# Minibinder mutations against a COQ10 START domain protein

The target is the Coenzyme Q-binding protein COQ10 START domain-containing protein from Prymnesiophyceae.

Target sequence: MNLLLRHATRPLGAATTLSAATRRLGAASSRRYSGTVYGGESSSPACRATFDAWHESVSAVMSGRATAESLRDSFGAHVHPACMFRPPTYYAPWEGRDETLLLLGCVSEVFGSSFQYGRQWLSEDGKEWALEFTAEIEDSGRTLQGMDLVSLCDEGLIRDFTVLARPPNAVAELKAAMMRRVPVRLAALKAKRALGLV

Starting binder sequence: QEEFSEEQDEFLERIFEAIRDDDQDALEDLLRRVLGPNGGEDPDEAIRRLVRFLKRIYRSALEDFDEFFGGDDDDDDFFFFF

Structure prediction before any mutation:
């Protein structure tokens, strides 16, 4: 009776069905994530590779196995050369692979190990992602909740990376933290280009 | 080769951090270490030329950054759409 009641008080059919559905969707969800991934069951191998590589890159940075600046080496091949990055803190999008990776690197330092994905929705073909996340802004104590809205081209490369976020005060703190980082890194990139080093 | 590239990146970041922070002494100290005996006959003039060049690059990065902001940092506008 007590064992059956514990089984009955768990949504046994729902838990078993969710476990089976999660495993069917797990090919797109990849291991080691917090949260749940929905959709993507018809993703091409290239789109799946990009989703898995993105989450491995996030995991590596969060666990201290890689630095934010190694993102170009570990993930750059999955970003379209003409990728548009649309941050929640700036009016205009940024154009380019280098610029996208620069901004992602800066923001990964701002969030650090606090970054967590929650609910994640992929289109059936895996080319459109909506990835809910939470993070803390450095050591400010402010928590940001956001969505990564990501579009892939037909070859499975990230073509648009849009971030929406709340609440307004956390976004303001994020903006301040990015202002301390991005101009420095952008100037370094411009200097390397002027010297012919990239 | 890869280690040199990482040191190069770190050095450039320290340079532009010094410029961001208006720390002229740190900036010139960093540049003197790179120039060393390669500063030529007038190392102070070489430093001044490098400083002017690097500050121009930083200003360009700020101008690109400001162009993308699209507006003032007015907190009242920030709350307009509640």
């Amino acid at each position: 009776m007590n064992l059956l009641l514990r089984h009955a008080t768990r949504p046994l059919g729902a838990a078993t069905t969710l476990s089976a559905a999660t495993r069917r969707l797990g090919a797109a969800s990849s291991r080691r994530y917090s949260g749940t991934v929905y959709g993507g069951e018809s993703s091409s191998p290239a789109c799946r590779a990009t989703f898995d590589a993105w989450h491995e890159s996030v995991s590596a940075v969060m666990s201290g196995r890689a630095t934010a600046e190694s993102l170009r080496d570990s993930f750059g091949a999955h970003v379209h050369p003409a990728c548009m990055f649309r941050p929640p803190t700036y009016y205009a999008p940024w154009e380019g692979r280098d610029e996208t990776l620069l901004l992602l690197g800066c923001v990964s330092e701002v969030f650090g190990s606090s970054f967590q994905y929650g609910r994640q929705w992929l289109s059936e073909d895996g080319k459109e992602w909506a990835l809910e996340f939470t993070a803390e802004i450095e050591d400010s104590g402010r928590t940001l909740q956001g969505m990564d809205l990501v579009s892939l081209c037909d070859e499975g490369l990230i073509r648009d990376f849009t971030v929406l976020a709340r609440p307004p005060n956390a976004v303001a703190e994020l903006k301040a933290a990015m202002m301390r980082r991005v101009p420095v890194r952008l100037a370094a990139l411009k200097a390397k280009r002027a010297l012919g080093l990239v | 080769q890869e280690e040199f590239s990482e040191e190069q990146d770190e050095f450039l970041e320290r340079i532009f951090e010094a410029i961001r922070d208006d720390d002229q002494d740190a900036l010139e100290d960093l540049l003197r270490r790179v120039l060393g005996p390669n500063g030529g006959e007038d190392p102070d003039e070489a430093i001044r030329r490098l400083v002017r060049f690097l500050k121009r690059i930083y200003r360009s990065a700020l101008e690109d950054f400001d162009e993308f902001f699209g507006g003032d940092d007015d907190d009242d506008d920030f709350f307009f759409f509640f």

All structures and changes in binding described here are computed predictions, not measurements.

## Binder helix 1 and the target helix around V184

Step 1. Q8A/L12I/R20L is predicted to leave the binder far less able to bind the target. Binder Q8 only grazes target L197, and I12 keeps the contact with target K192 while adding A188. L20 still rests on target V184 but cannot replace the arginine's hydrogen bond to the R180 backbone, a plausible cause of the loss. The starting design remains the reference.

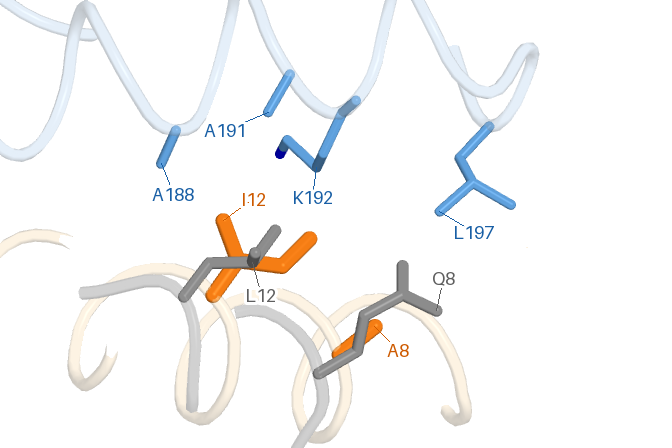
Q8A and L12I near target A188, A191, K192 and L197, with old side chains gray, new ones orange and target residues blue. These views use one predicted model apiece and draw its polar contacts as dashes; the description keeps to bonds found in a majority of the models.

Step 2. F16Y/R20L probably brings a large loss in predicted affinity. No reliable complex emerges, so new contacts cannot be read. In the reference, binder F16 covers target V184, A187, A188 and A191, a nonpolar patch with no side chain to pair with a tyrosine hydroxyl. The R20 hydrogen bond is also forfeited, so either mutation could be responsible.

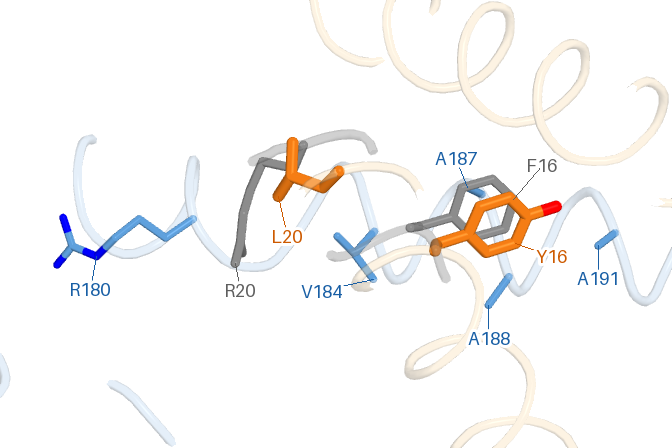
F16Y and R20L with target R180, V184, A187, A188 and A191.

Step 3. For E13N/F16Y/Y58F, binding is expected to fall steeply. The binder's placement is again uncertain. Asparagine lacks the charge for E13's salt bridge with target R185, while the other mutations alter the rings lying on target P183, V184 and the nearby alanines. F16Y recurs, but its share is unresolved.

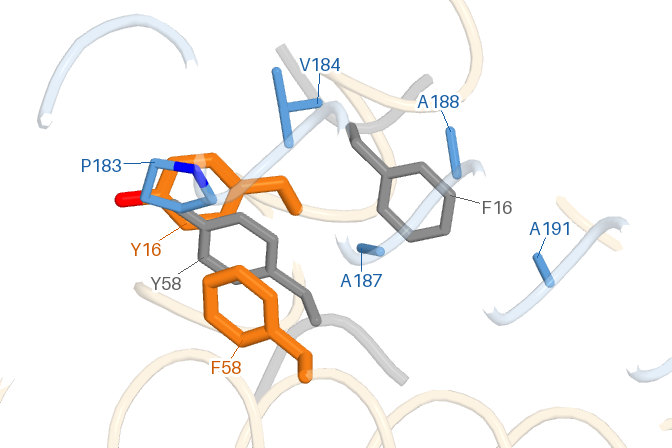
F16Y and Y58F with target P183, V184, A187, A188 and A191.

## Binder helix 3 and the target loop around W94

Step 4. Y58F/F68V registers as no predicted change from the reference, which is retained. Binder F58 keeps target P183 and V184, suggesting that the hydroxyl is dispensable here. V68 loses the backbone hydrogen bonding of F68 to target Y91 and A92, but extends its nonpolar contacts from A92 and W94 to P87 and P93. These effects may cancel.

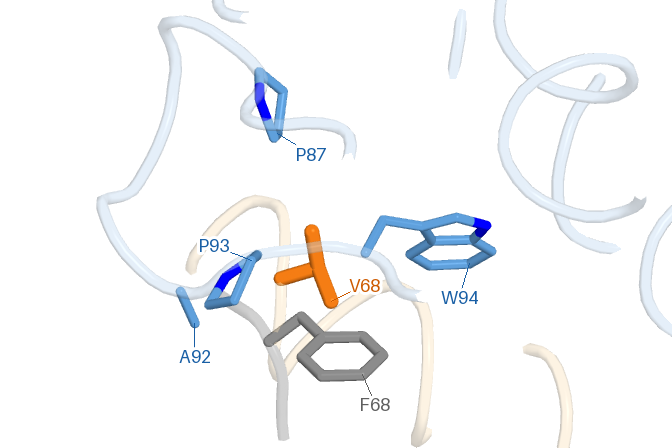
F68V with target P87, A92, P93 and W94.

Step 5. With L12D/F69L/F78Y, the modelled complex seems much more loosely bound. Binder L12 lies against target K192, whereas D12 hardly reaches it, despite the opposite charge. As the binder shifts, L69 gives up the ring's contacts with target Y90 and K175 and merely brushes M179. Position 78 has no lasting contact either way, so lost packing at 12 and 69 is the likelier explanation.

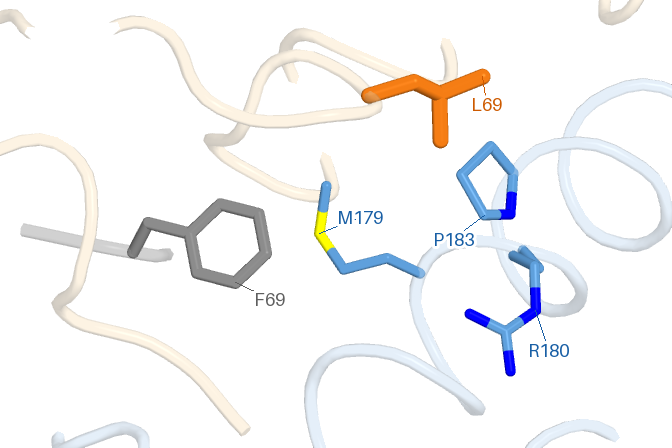
F69L near target M179, R180 and P183, with the old binder laid onto the new pose.

Step 6. E13D/F16V/F69W is predicted to leave the binder much less able to bind. No dependable arrangement is found. Aspartate retains the charge that pairs with target R185, but valine is probably too small to cover the patch under binder F16, and tryptophan adds bulk beside target Y90. The effects cannot be separated.

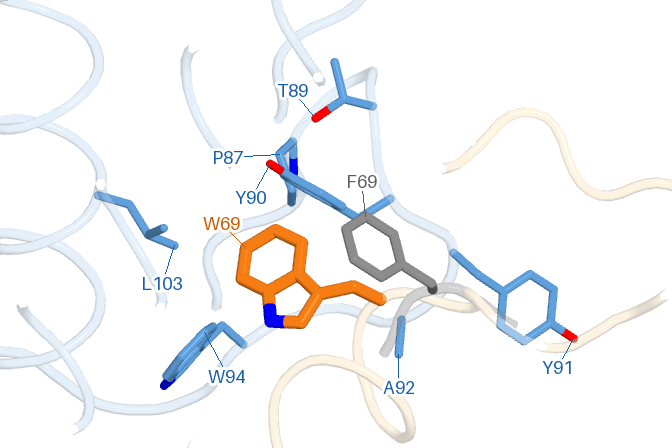
F69W with target P87, T89, Y90, Y91, A92, W94 and L103.

Step 7. The likely result of A61F/F65Y is a large loss in predicted affinity. The prediction does not settle on a binding mode. Binder A61 sits against target L186, A187 and K190, where a ring may not fit. F65 lies among target Y90, W94, M179, V182 and P183, a largely nonpolar site where burying a hydroxyl could be costly.

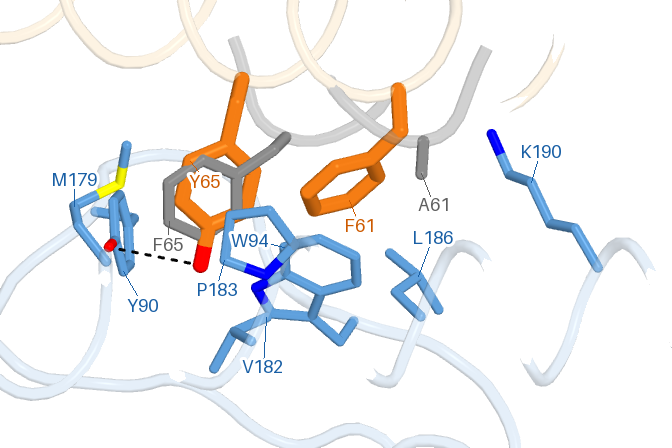
A61F and F65Y with target Y90, W94, M179, V182, P183, L186 and K190.

Step 8. For R20Q/I57Y/F65S, the model expects binding to drop sharply. The variant cannot be placed with confidence. Serine removes the ring from the F65 site, glutamine may not reach the target R180 backbone, and tyrosine may crowd target A187, K190 and A191, which binder I57 contacts. Any of these could contribute.

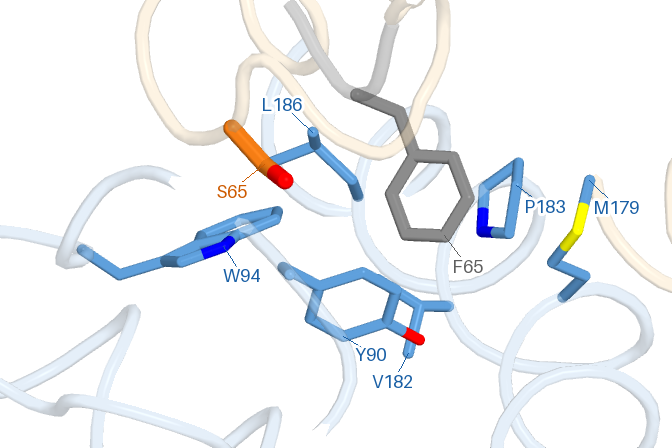
F65S with target Y90, W94, M179, V182, P183 and L186, the variant laid onto the earlier design's pose.

Step 9. F16L/F68E is a predicted regression from the reference. Binder L16 holds target A187 and A188 but loses V184 and A191. E68 keeps only its packing on target A92, losing W94 and the backbone hydrogen bonding. The complex remains recognizable, but both positions cover less nonpolar surface, which probably explains the decline.

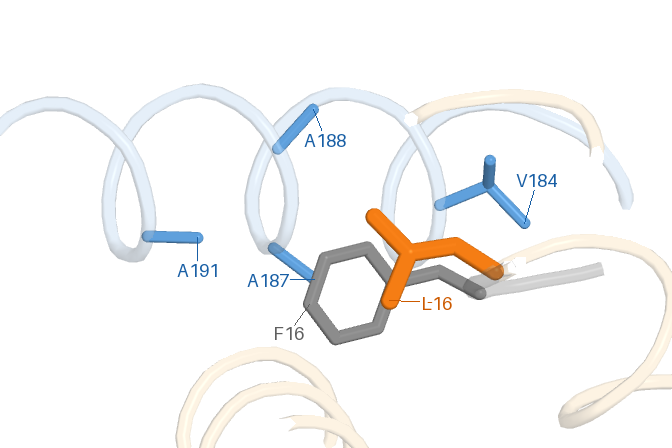
F16L with target V184, A187, A188 and A191.

Step 10. With D66I/E67R, the modelled complex seems more tightly bound. Neither original binder residue has a persistent contact, and I66 and R67 only skim target M179 and Y90, respectively. The binder repositions, however: A61 gains target P183, L62 gains M179 and F68 forms a backbone hydrogen bond to W94, although F65 leaves W94. The benefit may therefore be indirect, through better seating of helix 3 or reduced negative charge. Both mutations enter the reference.

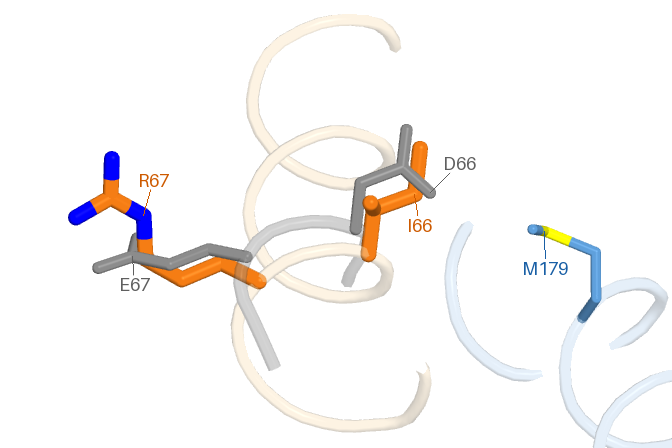
D66I and E67R near target M179, with the old binder laid onto the new pose.

## The margins of the interface

Step 11. E6K/E7Q/R14Q is predicted to leave the binder about as able to bind as before. K6 relieves the like-charge approach of binder E6 to target E69 and D73, but makes only glancing contact with D73, and binder E10 now approaches E69 instead. Positions 7 and 14 stay clear of the target. Repulsion may simply have moved, and the mutations are not kept.

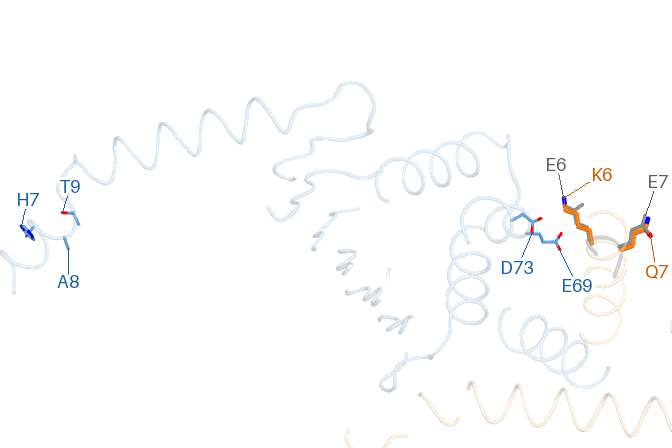
E6K and E7Q with target H7, A8, T9, E69 and D73.

Step 12. E13D/F53W/F68V probably brings a gain in predicted affinity. Binder F53 scarcely meets target A194, whereas the larger W53 lies against both A194 and L195. D13 preserves the salt bridge to target R185 but loses V184, and V68 again trades backbone hydrogen bonding for contact with P87 and P93.

In the shifted complex, binder R20 packs against target R180, D64 against L186 and F69 against W94, while L62 and F69 shed some other contacts. The added nonpolar surface of W53 is a plausible contributor, but no mutation is isolated. All three enter the reference.

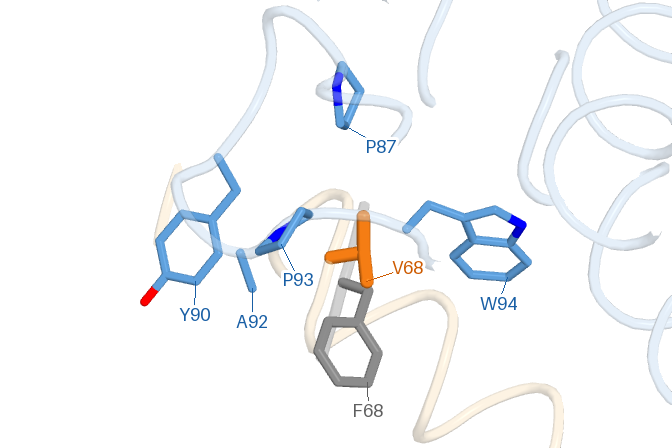
F68V with target P87, Y90, A92, P93 and W94.

Step 13. For D9E/I66F, binding is expected to fall. Binder E9 keeps the salt bridge to target K192, but the longer acid now presses against target E69. F66, like I66, only brushes target M179. The binder moves, and although F69 gains target Y90, R20 loses its packing on R180, A61 on P183 and D64 on L186. This looser seating may account for the decline.

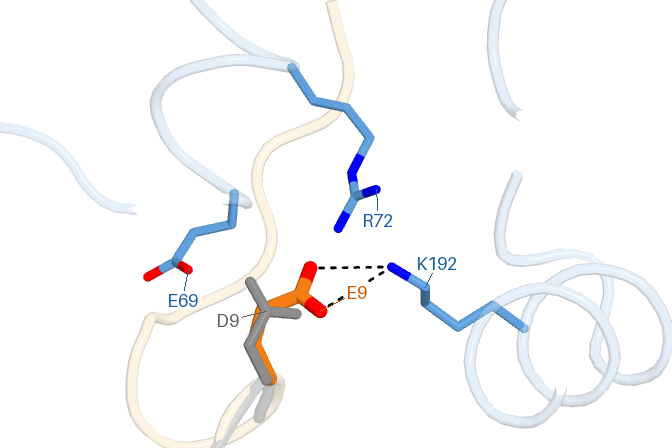
D9E with target E69, R72 and K192, the old binder laid onto the new pose.

## Contacts around target M179, P183 and V184

Step 14. F16Y/Y58F/F80L is a large predicted regression from the reference. No trustworthy complex is obtained. Binder F80 has no stable target contact, whereas F16 and Y58 both cover target V184 and A187, which directs suspicion toward those two positions.

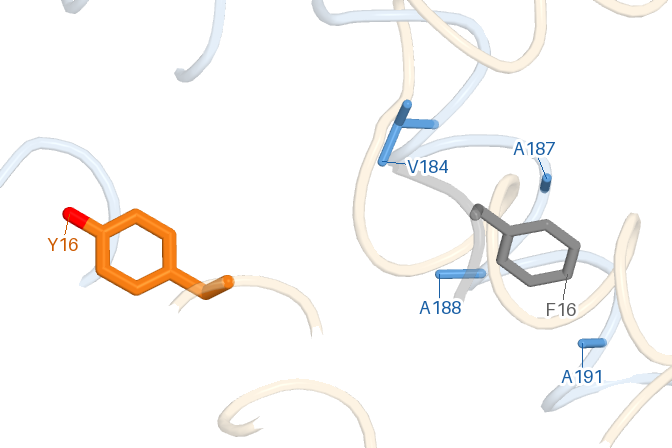
F16Y with target V184, A187, A188 and A191, the variant laid onto the earlier design's pose.

Step 15. With F16Y/Y58F, the complex again seems far more loosely bound in the prediction. Its geometry stays uncertain, so F80L is not needed for the loss. Because Y58F is tolerated in step 4, albeit in another background, a hydroxyl at binder position 16 against the target's nonpolar patch is the likelier cause.

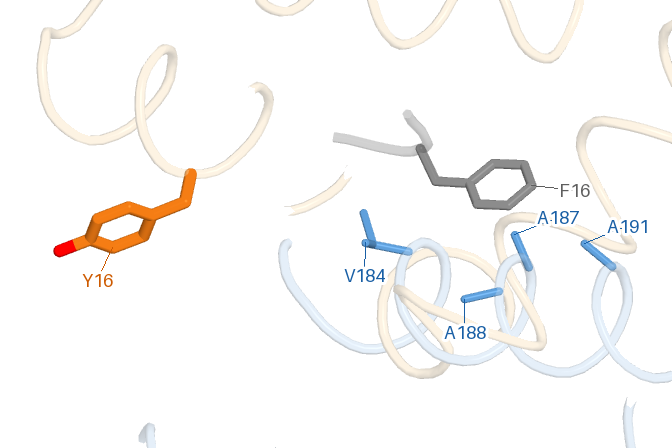
F16Y beside target V184, A187, A188 and A191, with the variant laid onto the earlier design's pose.

Step 16. L27I/I66F is predicted to leave the binder less able to bind. Binder position 27 stays away from the target. F66 now lies firmly on target M179 and D64 adds packing on K190, but A61 loses P183, D64 loses L186 and F65 loses M178. The P183 and L186 losses repeat step 13, suggesting that a ring at 66 unseats helix 3.

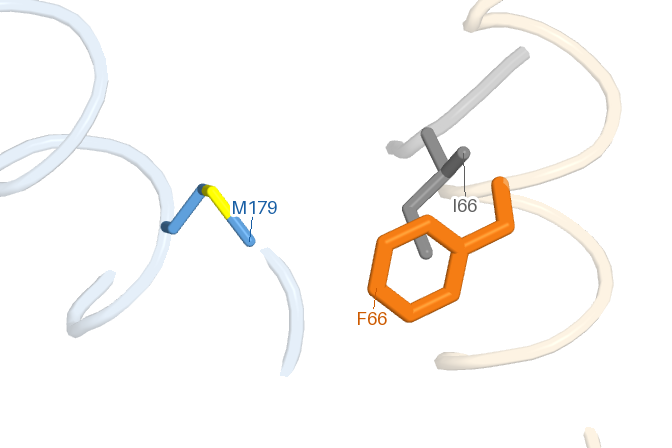
I66F with target M179.

Step 17. Y58F/L62F probably causes a large loss in predicted affinity. Binder F58 retains target P183, V184 and A187, but F62 loses the leucine's contact with P183 and finds no replacement. Although F65 regains target W94, A61 leaves P183, R20 stops packing on R180 and the D13 salt bridge to R185 breaks. A poor fit of the ring at 62 is the more likely cause.

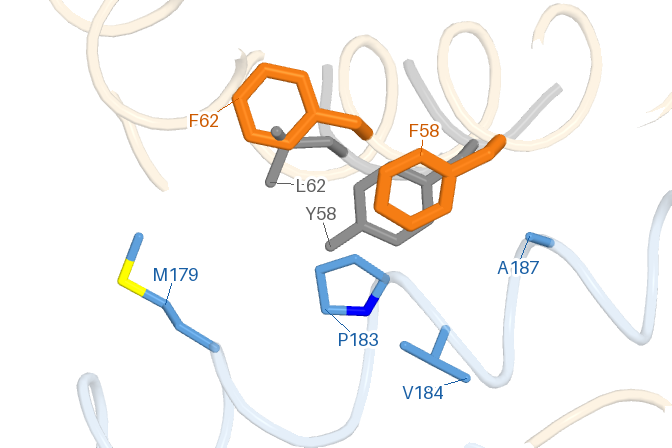
Y58F and L62F with target M179, P183, V184 and A187.

## The interface as a whole

The best design is the reference from step 12, which carries E13D/F53W/D66I/E67R/F68V. It has a confidently modelled interface and is predicted to bind better than the starting design.

Final binder sequence: QEEFSEEQDEFLDRIFEAIRDDDQDALEDLLRRVLGPNGGEDPDEAIRRLVRWLKRIYRSALEDFIRVFGGDDDDDDFFFFF

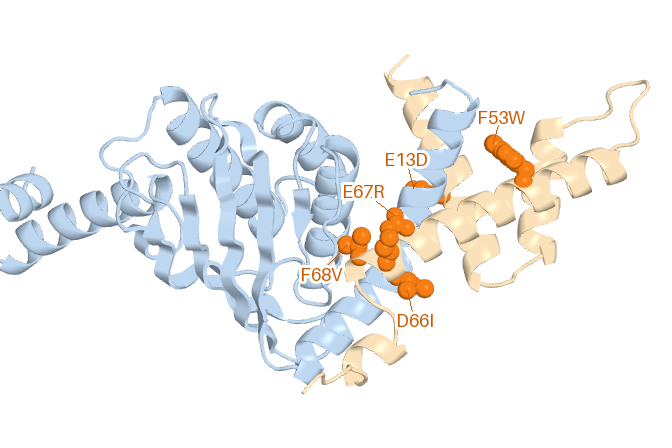
The whole final complex, with the target pale blue, the binder pale orange and side chains that differ from the start as orange spheres.

The predictions favor close nonpolar coverage of the target from M178 to L195, although every preference is inferred from combined mutations. On the binder, this means phenylalanine at 16 and 65, alanine at 61, isoleucine at 57, leucine at 62 and an aromatic ring at 58, with tryptophan at 53 reaching target A194 and L195. The target loop from P87 to W94 suits valine or phenylalanine at binder position 68 and phenylalanine at 69. Just before these, I66 and R67 together are preferred to two acids.

Around this core, the favored design pairs acidic binder residues 9, 13, 64 and 75 with target K192, R185, K190 and K175, respectively, and keeps R20 for its hydrogen bond to the target R180 backbone.

The predictions argue against adding a hydroxyl or shrinking the side chain at binder position 16 or 65, placing rings at 61, 62 or 66, introducing acids at 12 or 68, and replacing R20.